# A helical minibinder against the toxin RelE

The starting design is a 73-residue helical minibinder that lays its third helix against RelE, an addiction module toxin from Bacteroidota. The target sequence may represent just one domain of that protein. Nothing here has been tested at the bench: the structures and all effects on binding are computational predictions.

Target sequence: MSYKILITSKFEKELKRLSKKFSSLKNEYREFLSLVSENPELGTFIGNNCYKIRLAIASKRKGKRGGARIITYVYHSGETVYLLTIYDKSEKEDLTEKELNKIISQLDLGEENE

Starting design: SEEEVRRKIRENAKELEKLLKKAEKQGDKQAAEDIRKALEFLRKYFAGMTFEELKDTNLGLDILIDYLKLFQN

Predicted complex (target, then binder):
């Protein structure tokens, strides 16, 4: 059973910026989309129905710290995974629980159309 | 309804055909390969899919199309 995937405008801006910086990232993102659609709980659970997924960035210089991180929110009753943010670990710390909860509170949950 | 999902898949397949021509014109070999695999999967399996398989398939096509459009010039 596959889940719907929705991205936020924040996520889209972040993804485009990082993809211009790291030419391989769109390919890693494509693979991630396939995996998360089939396994909505992909990654490490970080509370509040959120998961953190580590994404390799093949075009990063060898020895550079970390790859990208994607934070998801899994809305099981709507069978939807929201992609909340994507960031380069070398540029940014992980989100706090308060930051996660703020982003989650702004989601438009329960949208289902026939 | 099952028939609504079948119609949506047919619409997505037509959109993928257009995106395939664009990917080939632009020399985007990975995009073209992804699209060809999706269209071949539909050609082979679409007629015999259950309602749940149809829903999952259409979601996968939507994801692929959104991805392709996101990175188009």
């Amino acid at each position: 059973m596959s889940y719907k995937i929705l991205i936020t405008s924040k996520f889209e801006k972040e993804l485009k910026r990082l993809s211009k910086k790291f030419s391989s990232l769109k390919n890693e993102y494509r693979e991630f989309l396939s995996l998360v659609s089939e396994n909505p709980e992909l990654g490490t659970f970080i509370g509040n129905n959120c998961y953190k997924i580590r994404l390799a960035i093949a075009s990063k210089r060898k020895g550079k710290r970390g790859g990208a991180r994607i934070i998801t929110y899994v809305y099981h009753s709507g069978e939807t995974v929201y992609l909340l943010t994507i960031y380069d670990k070398s540029e940014k710390e992980d989100l706090t629980e308060k930051e996660l909860n703020k982003i989650i509170s702004q989601l438009d949950l329960g949208e289902e159309n026939e | 309804s099952e028939e609504e999902v079948r119609r949506k898949i047919r619409e997505n397949a037509k959109e993928l055909e257009k995106l395939l021509k664009k990917a080939e014109k632009q020399g985007d070999k990975q995009a073209a390969e992804d699209i060809r695999k999706a269209l071949e999967f539909l050609r082979k399996y679409f007629a015999g899919m259950t309602f749940e398989e149809l829903k999952d398939t259409n979601l996968g096509l939507d994801i692929l199309i959104d991805y392709l459009k996101l990175f188009q010039n």

At one end of the interface, binder Asp56 hydrogen-bonds to the backbone of target Ser2, and binder Leu59 rests on target Ser2 and Lys4. In the middle, binder Ile63 lies against target Ile5 and Leu33. Binder Tyr67 covers target Lys26, Tyr29, Arg30 and Leu33 and hydrogen-bonds to the Lys26 backbone. At the far end, binder Leu70 meets target Glu12 and Lys16, while binder Phe71 sits among target Leu15, Lys26 and Tyr29.

Every mutation is in the binder. Each trial is built on, and compared with, the best design so far, called the parent.

## The middle of helix 3

Trial 1, Asp28Tyr/Tyr67Trp, makes the modelled interaction much weaker. In the parent, loop residue Asp28 only grazes target Lys26, whereas Tyr67 supplies both broad packing and a hydrogen bond. The variant cannot be placed reliably on the target. Tryptophan is bulkier and lacks the tyrosine hydroxyl, which makes it the likelier culprit, but the two mutations are not separated.

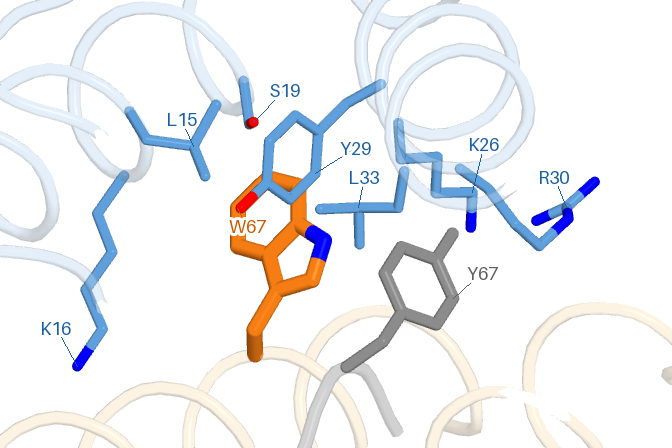
Tyr67Trp, with the old side chain in gray, the new one in orange and target residues, including Lys26, Tyr29, Arg30 and Leu33, in blue. These views use one predicted model apiece and draw its polar contacts as dashes; the text counts only contacts that most of the models share.

Trial 2, Asp62Glu, is predicted to be advantageous and becomes the parent. The mutation keeps the negative charge and adds a methylene of reach. Neither side chain makes a persistent contact with the target at this stage, so the contacts do not explain the gain.

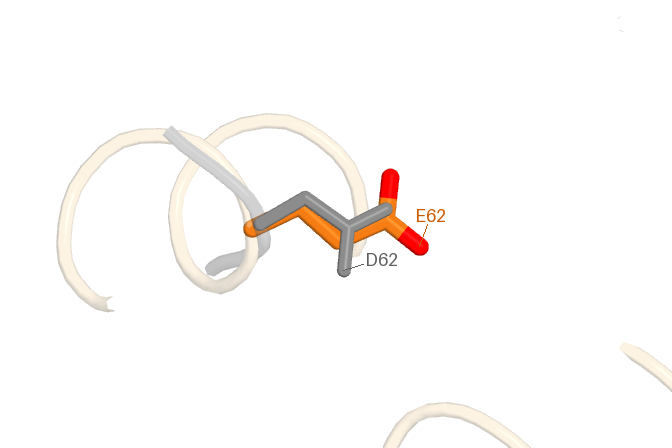
Asp62Glu, with no target residue near enough to be drawn.

In trial 3, Ile63Asn, the modelled interaction gets far weaker, and the parent stays. The asparagine still touches target Ile5 and adds hydrogen bonds to the backbone of target Tyr3 and Ile5, but it gives up the isoleucine's contact with target Leu33. Elsewhere, salt bridges appear from binder Asp28 to target Lys26 and from binder Asp34 to target Arg30. In this parent, the new polar contacts may not repay the lost packing and the cost of taking an amide out of water.

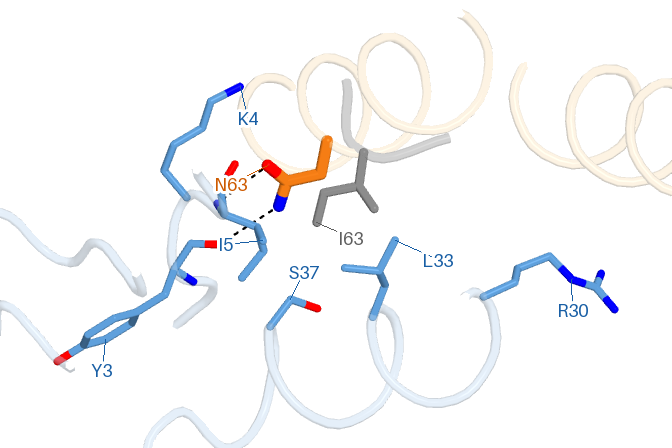
Ile63Asn beside target Tyr3, Lys4, Ile5 and Leu33.

## The C-terminal end of helix 3

Trial 4, Leu70Glu, is predicted to be severely damaging. The leucine lies against target Glu12 and Lys16, presumably along their aliphatic stems, and with glutamate there is no dependable binding mode. Although a carboxylate could in principle pair with Lys16, it would also approach Glu12 and replace a nonpolar surface.

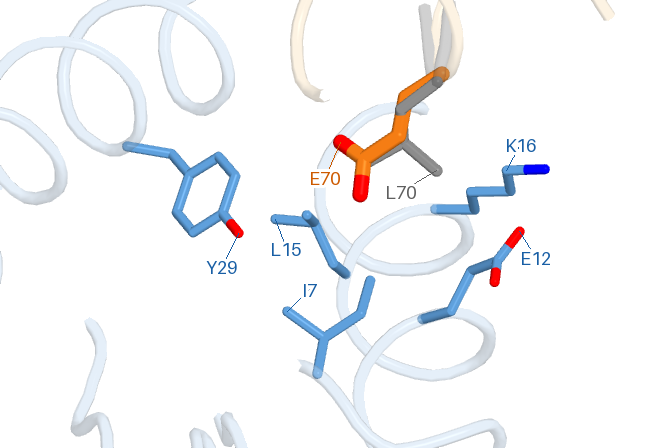
Leu70Glu, overlaid on the parent's pose, near target Ile7, Glu12, Leu15 and Lys16.

With Leu70Phe in trial 5, the modelled interaction becomes much weaker. Phenylalanine keeps the position hydrophobic, yet the binder no longer settles convincingly on the target. Hydrophobicity alone therefore seems insufficient: the space beside target Glu12 and Lys16 probably suits a branched aliphatic group better than a large, flat ring.

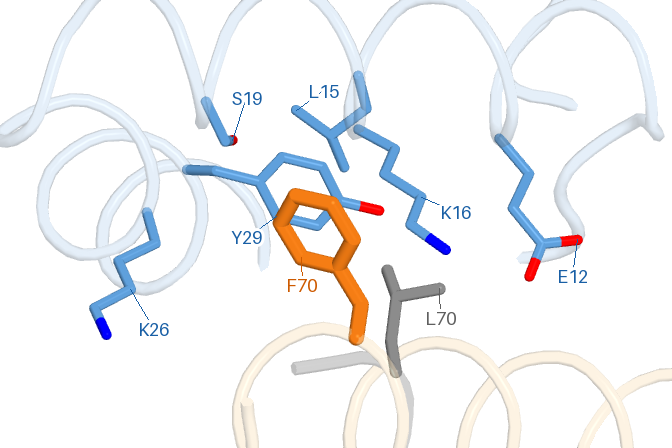
Leu70Phe among target Glu12, Leu15, Lys16 and Tyr29.

Trial 6 combines Leu59Arg/Phe71Asn, and the predicted damage is large. In the parent, Leu59 covers target Ser2 and Lys4, and Phe71 nestles among target Leu15, Ser19, Lys26 and Tyr29. The variant's placement is too uncertain to give new contacts. Arginine would bring positive charge near Lys4, and asparagine would remove the ring from a largely nonpolar site, so either could be responsible.

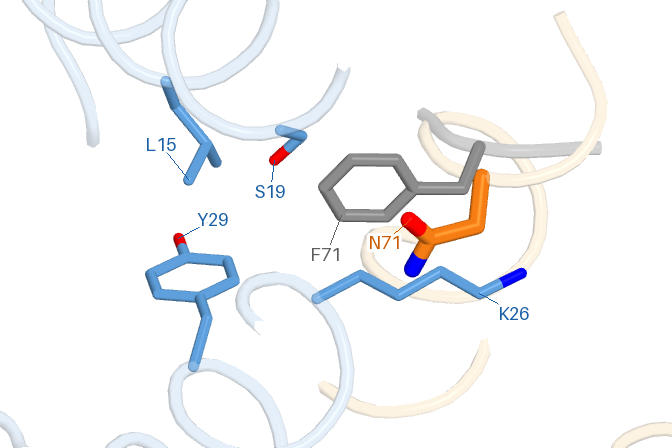
Phe71Asn, superimposed on the parent's pose, with target Leu15, Ser19, Lys26 and Tyr29.

Tyr67Met/Leu70Tyr, in trial 7, greatly weakens the modelled interaction and leaves no trustworthy pose. Methionine cannot reproduce the hydrogen bond from Tyr67 to the backbone of target Lys26, or its flat face against target Tyr29, Arg30 and Leu33. Tyrosine at 70 may meet the same difficulty as phenylalanine did. The share of each is unknown.

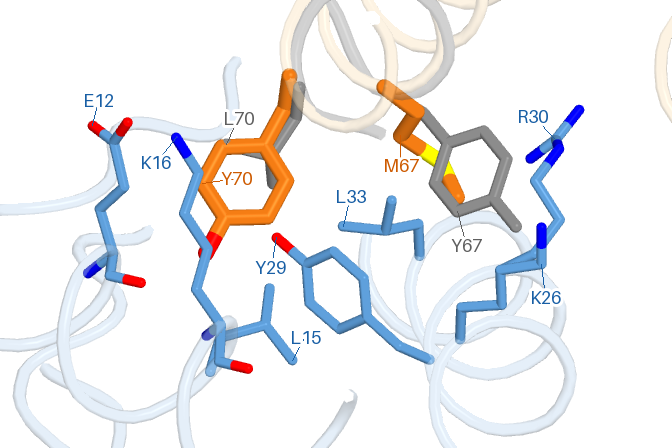
Tyr67Met/Leu70Tyr, laid onto the parent's pose, with target Glu12, Lys16, Lys26, Tyr29, Arg30 and Leu33.

Trial 8, Asp56His/Phe71Ser, is predicted to be highly damaging. The parent's Asp56 hydrogen-bonds to both the backbone and the side chain of target Ser2, an arrangement histidine is unlikely to copy. Serine is far too small to cover target Leu15 and Tyr29 as Phe71 does. With both ends of the interface altered and no well-defined complex, the loss cannot be assigned to either.

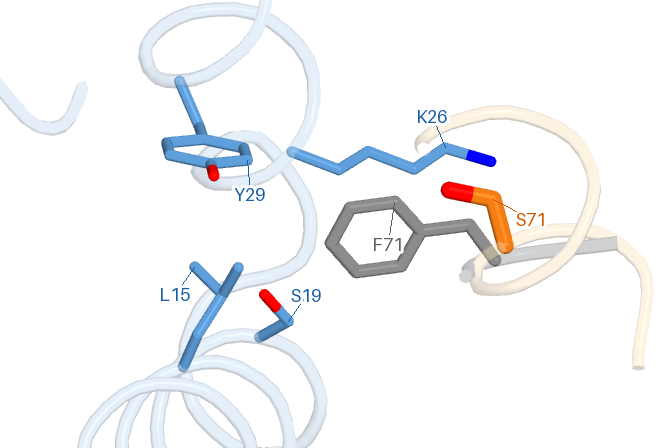
Phe71Ser, overlaid on the parent's pose, facing target Leu15, Ser19, Lys26 and Tyr29.

## Along the target's N-terminal segment

In trial 9, Leu59Thr/Ile63Asn, the modelled interaction gets stronger, and both mutations join Glu62 in the parent. Threonine keeps the leucine's contacts with target Ser2 and Lys4 and adds target Tyr3. Asn63 again trades target Leu33 for hydrogen bonds to the backbone of target Tyr3 and Ile5. The salt bridges from binder Asp28 and Asp34 reappear, and binder Gln30 now leans on target Arg30.

The comparison with trial 3 is instructive, because the two variants differ only at position 59. The same asparagine, with the same hydrogen bonds, fares badly alongside leucine and well alongside threonine. Perhaps the shorter, beta-branched residue lets the helix sit more snugly against the target backbone. Leu59Thr is never tried alone, so its effect without Asn63 is unknown.

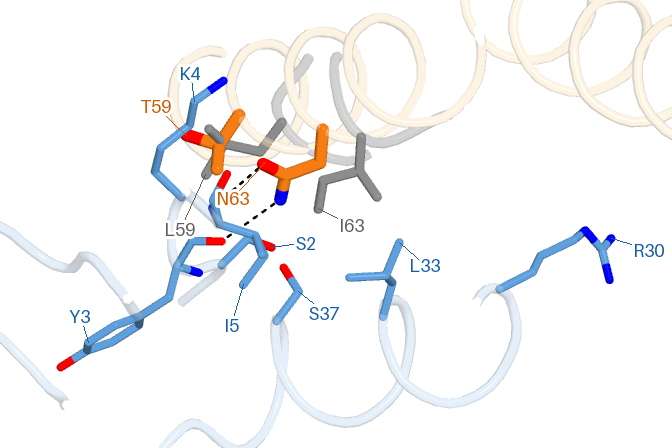
Leu59Thr/Ile63Asn alongside target Ser2, Tyr3, Lys4, Ile5 and Leu33.

Trial 10, Glu52Ala/Gly60Lys, is predicted to be advantageous, and the pair is carried forward. Neither original residue has a lasting contact with the target. Ala52 only brushes target Met1, but Lys60 lies against target Ser2 and forms a salt bridge with target Glu38. Binder Asp56 also regains its hydrogen bond to the Ser2 side chain. Lys60 looks the likelier contributor, and replacing glycine should also steady the helix, although neither mutation is tested alone.

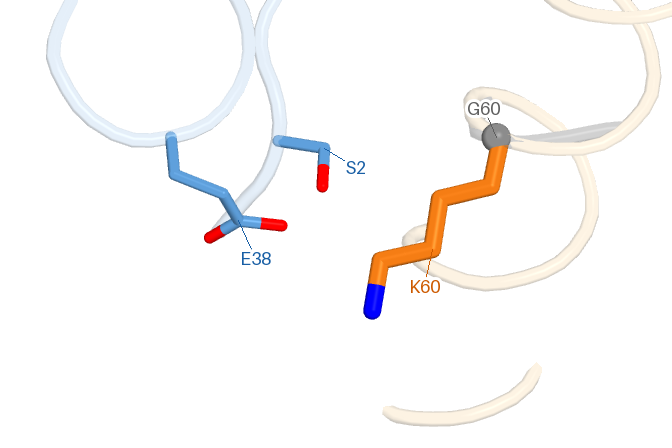
Gly60Lys with target Ser2 and Glu38.

## Against the target's helices

For trial 11, Tyr67Thr/Leu70Tyr, the modelled interaction is far weaker. Thr67 reaches only target Leu33, abandoning Lys26, Tyr29 and Arg30. Tyr70 hydrogen-bonds to the backbone of target Glu12 and Lys16 and picks up target Leu15, but loses the leucine's contact with target Ile7. Meanwhile binder Phe71 comes off Leu15, and binder Gln30 and Asp34 release target Arg30, which pairs with binder Asp28 instead. The added hydrogen bonds apparently cannot make up for the disrupted packing.

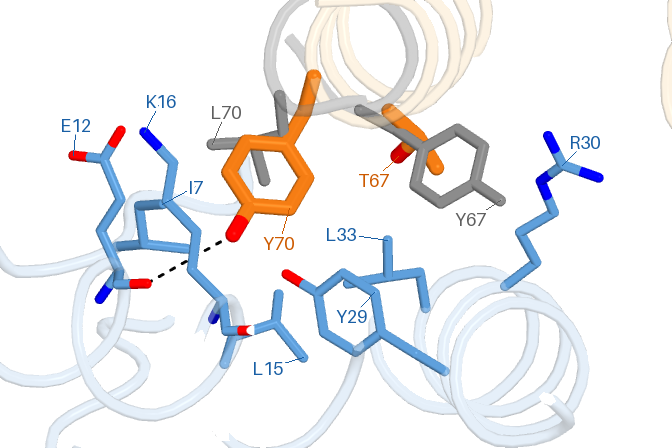
Tyr67Thr/Leu70Tyr with target Ile7, Glu12, Leu15, Lys16, Arg30 and Leu33.

Phe71Gln, in trial 12, is predicted to be damaging, though less so than the earlier losses. Glutamine stays against target Lys26 but no longer touches target Leu15 or Tyr29, and binder Tyr67 slips off Lys26. As a single mutation, it gives direct evidence that position 71 matters, most likely because the ring buries those hydrophobic side chains.

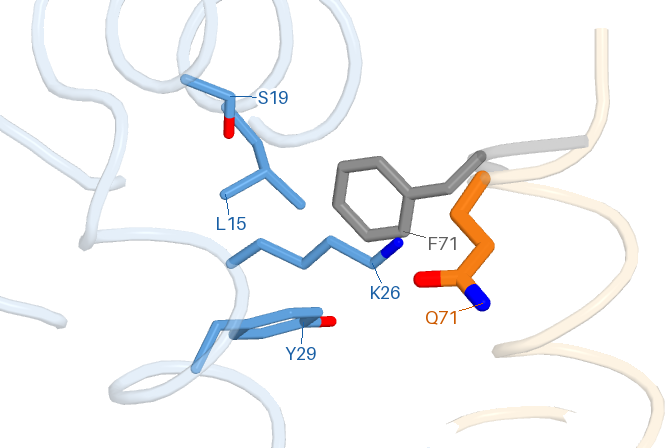
Phe71Gln near target Leu15, Ser19, Lys26 and Tyr29.

## The strand edge and the charged flanks

Trial 13, Asn63Glu/Asp66Glu, sharply weakens the modelled interaction. Glu63 touches target Leu33 but makes none of the asparagine's hydrogen bonds to target Tyr3 and Ile5. An amide can both donate and accept, whereas a carboxylate only accepts, which could explain that change. Glu66 also lacks the salt bridge that Asp66 makes to target Lys4, and binder Gln30, Thr59 and Lys60 each lose some packing. Both mutations may contribute.

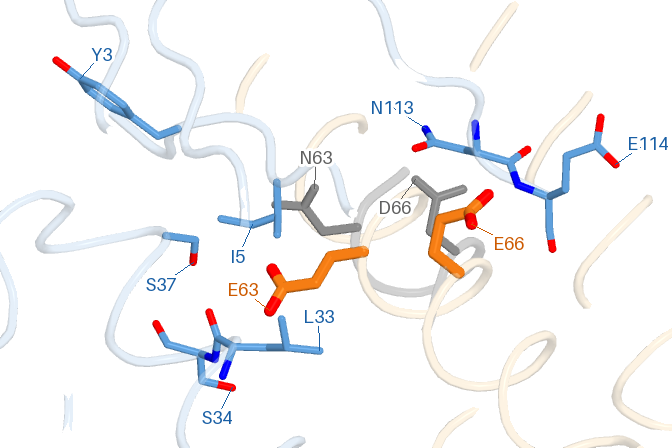
Asn63Glu/Asp66Glu with target Tyr3, Ile5, Leu33 and Ser37.

In trial 14, Lys22Glu/Asp34Glu is predicted to be tolerated, with no clear gain, so the parent is retained. Position 22, on helix 1, has no stable target contact with either charge. On helix 2, Glu34 preserves the aspartate's salt bridge to target Arg30, whose flexibility probably accommodates either length. Binder Gln30 leaves Arg30, while binder Tyr67 recovers its hydrogen bond to the backbone of target Lys26.

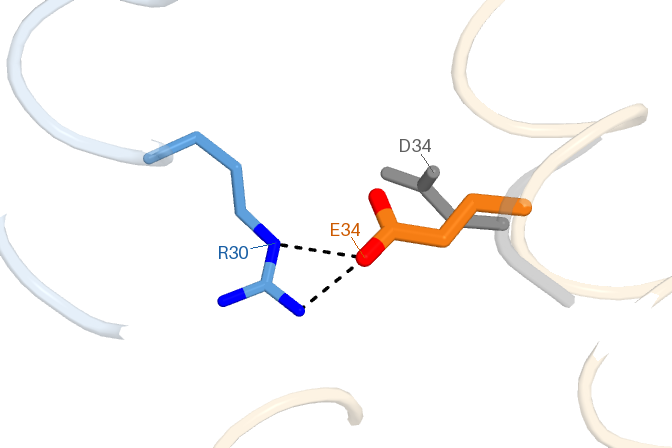
Asp34Glu opposite target Arg30.

Trial 15, Thr59Val/Lys69Arg, leaves the modelled interaction essentially unchanged and is not carried forward. Neither residue at 69 engages the target consistently. Valine, nearly the same shape as threonine, touches the same target Ser2, Tyr3 and Lys4. This suggests that compact shape matters more at 59 than the hydroxyl does.

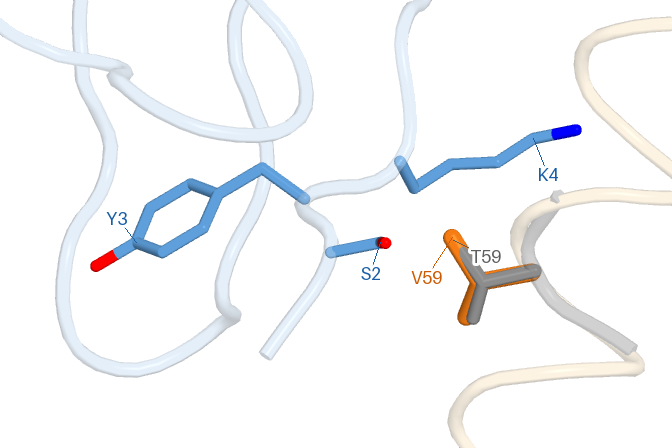
Thr59Val against target Ser2, Tyr3 and Lys4.

## Across the length of helix 3

The prediction for trial 16, Asn63Tyr/Phe71Ala, is severe damage, and the binder finds no reliable position. Tyrosine puts a large ring where a small amide meets the backbone of target Tyr3 and Ile5, and alanine removes the ring that covers target Leu15 and Tyr29. Crowding at one site and a cavity at the other are both plausible.

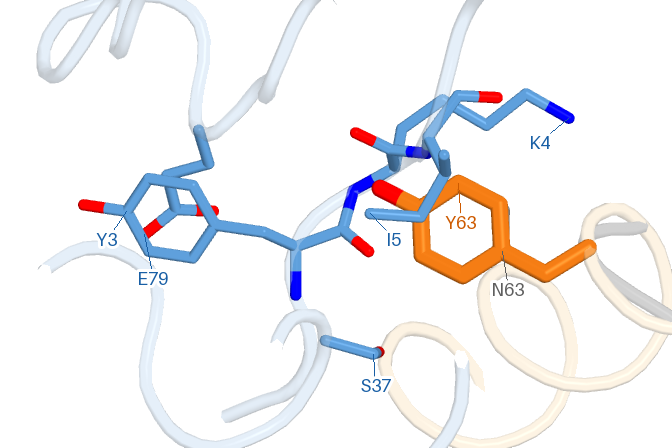
Asn63Tyr, superimposed on the parent's pose, near target Tyr3, Lys4, Ile5 and Ser37.

With Asp56Glu/Phe71Asp in trial 17, the modelled interaction gets much weaker. Glu56 loses the aspartate's contact with target Met1 and its hydrogen bonds to target Ser2, and ends up near the like charge of target Glu38. Asp71 forms a salt bridge with target Lys26 but forfeits Leu15 and Tyr29. Binder Tyr67 and Leu70 also lose touch with target Lys26 and Ile7, respectively. The new ion pair seems poor compensation for these combined losses.

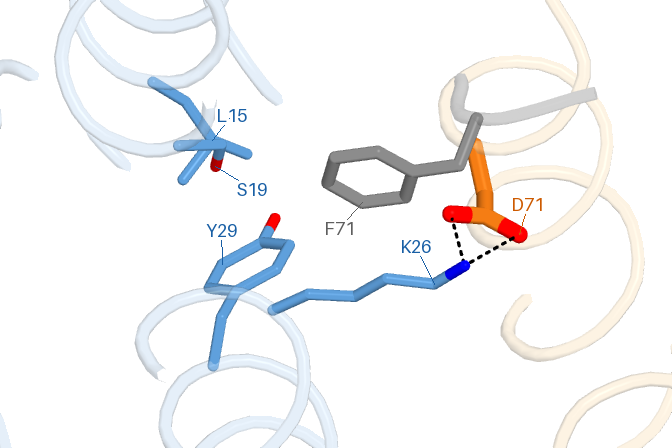
Phe71Asp among target Leu15, Ser19, Lys26 and Tyr29.

Trial 18, Lys60Arg/Leu70Ile, is predicted to be tolerated, and the parent stands. Isoleucine keeps target Ile7 and Lys16 and exchanges Glu12 for Leu15, consistent with a site that accepts branched aliphatic residues of this size. Arg60 only skims target Ser2 and lacks the salt bridge to target Glu38. Either that bridge is dispensable or Ile70 offsets its loss.

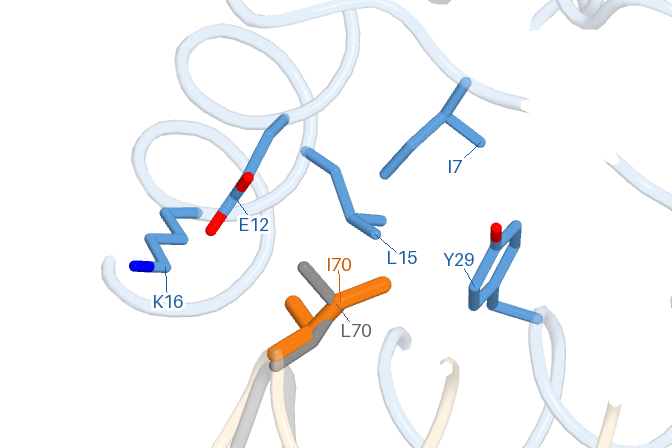
Leu70Ile with target Ile7, Glu12, Leu15 and Lys16.

## The whole interface

The best design overall is the one from trial 10, which carries Glu52Ala/Leu59Thr/Gly60Lys/Asp62Glu/Ile63Asn. Its modelled interaction is far stronger than that of the starting design, and its interface is predicted with confidence.

Final design: SEEEVRRKIRENAKELEKLLKKAEKQGDKQAAEDIRKALEFLRKYFAGMTFAELKDTNTKLENLIDYLKLFQN

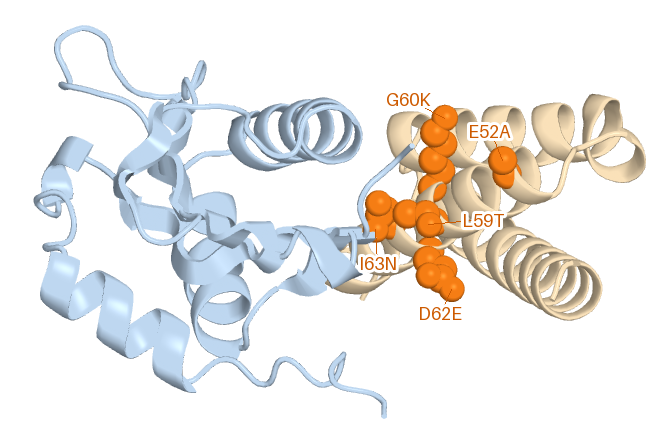
The final complex, with the target in pale blue, the binder in pale orange and the side chains that differ from the start as orange spheres.

Against the target's helices, the predictions favor a closely fitted hydrophobic cluster on the binder: tyrosine at 67, leucine or isoleucine at 70, and phenylalanine at 71. They argue against an aromatic or acidic residue at 70 and a small or polar one at 71. Every replacement of Tyr67 fares badly, though always in company with another mutation.

Along the target's N-terminal segment, they favor short side chains that can approach the backbone. That means aspartate at 56 for target Ser2, and asparagine at 63 for target Tyr3 and Ile5, provided that 59 is compact, as threonine or valine. Asn63 together with Leu59 is a combination to avoid, and larger residues at 56 or 63 appear only in pairs predicted to be damaging.

Around this core, the favored design matches the target's charges. Binder Asp28 pairs with target Lys26, binder Asp34 with target Arg30, binder Lys60 with target Glu38, and binder Glu62 and Asp66 with target Lys4. Positions 34 and 60 appear to accept conservative substitutions. Extra hydrogen bonds or salt bridges, however, never rescue a variant in these predictions once the packing at 67, 70 and 71 is badly disturbed.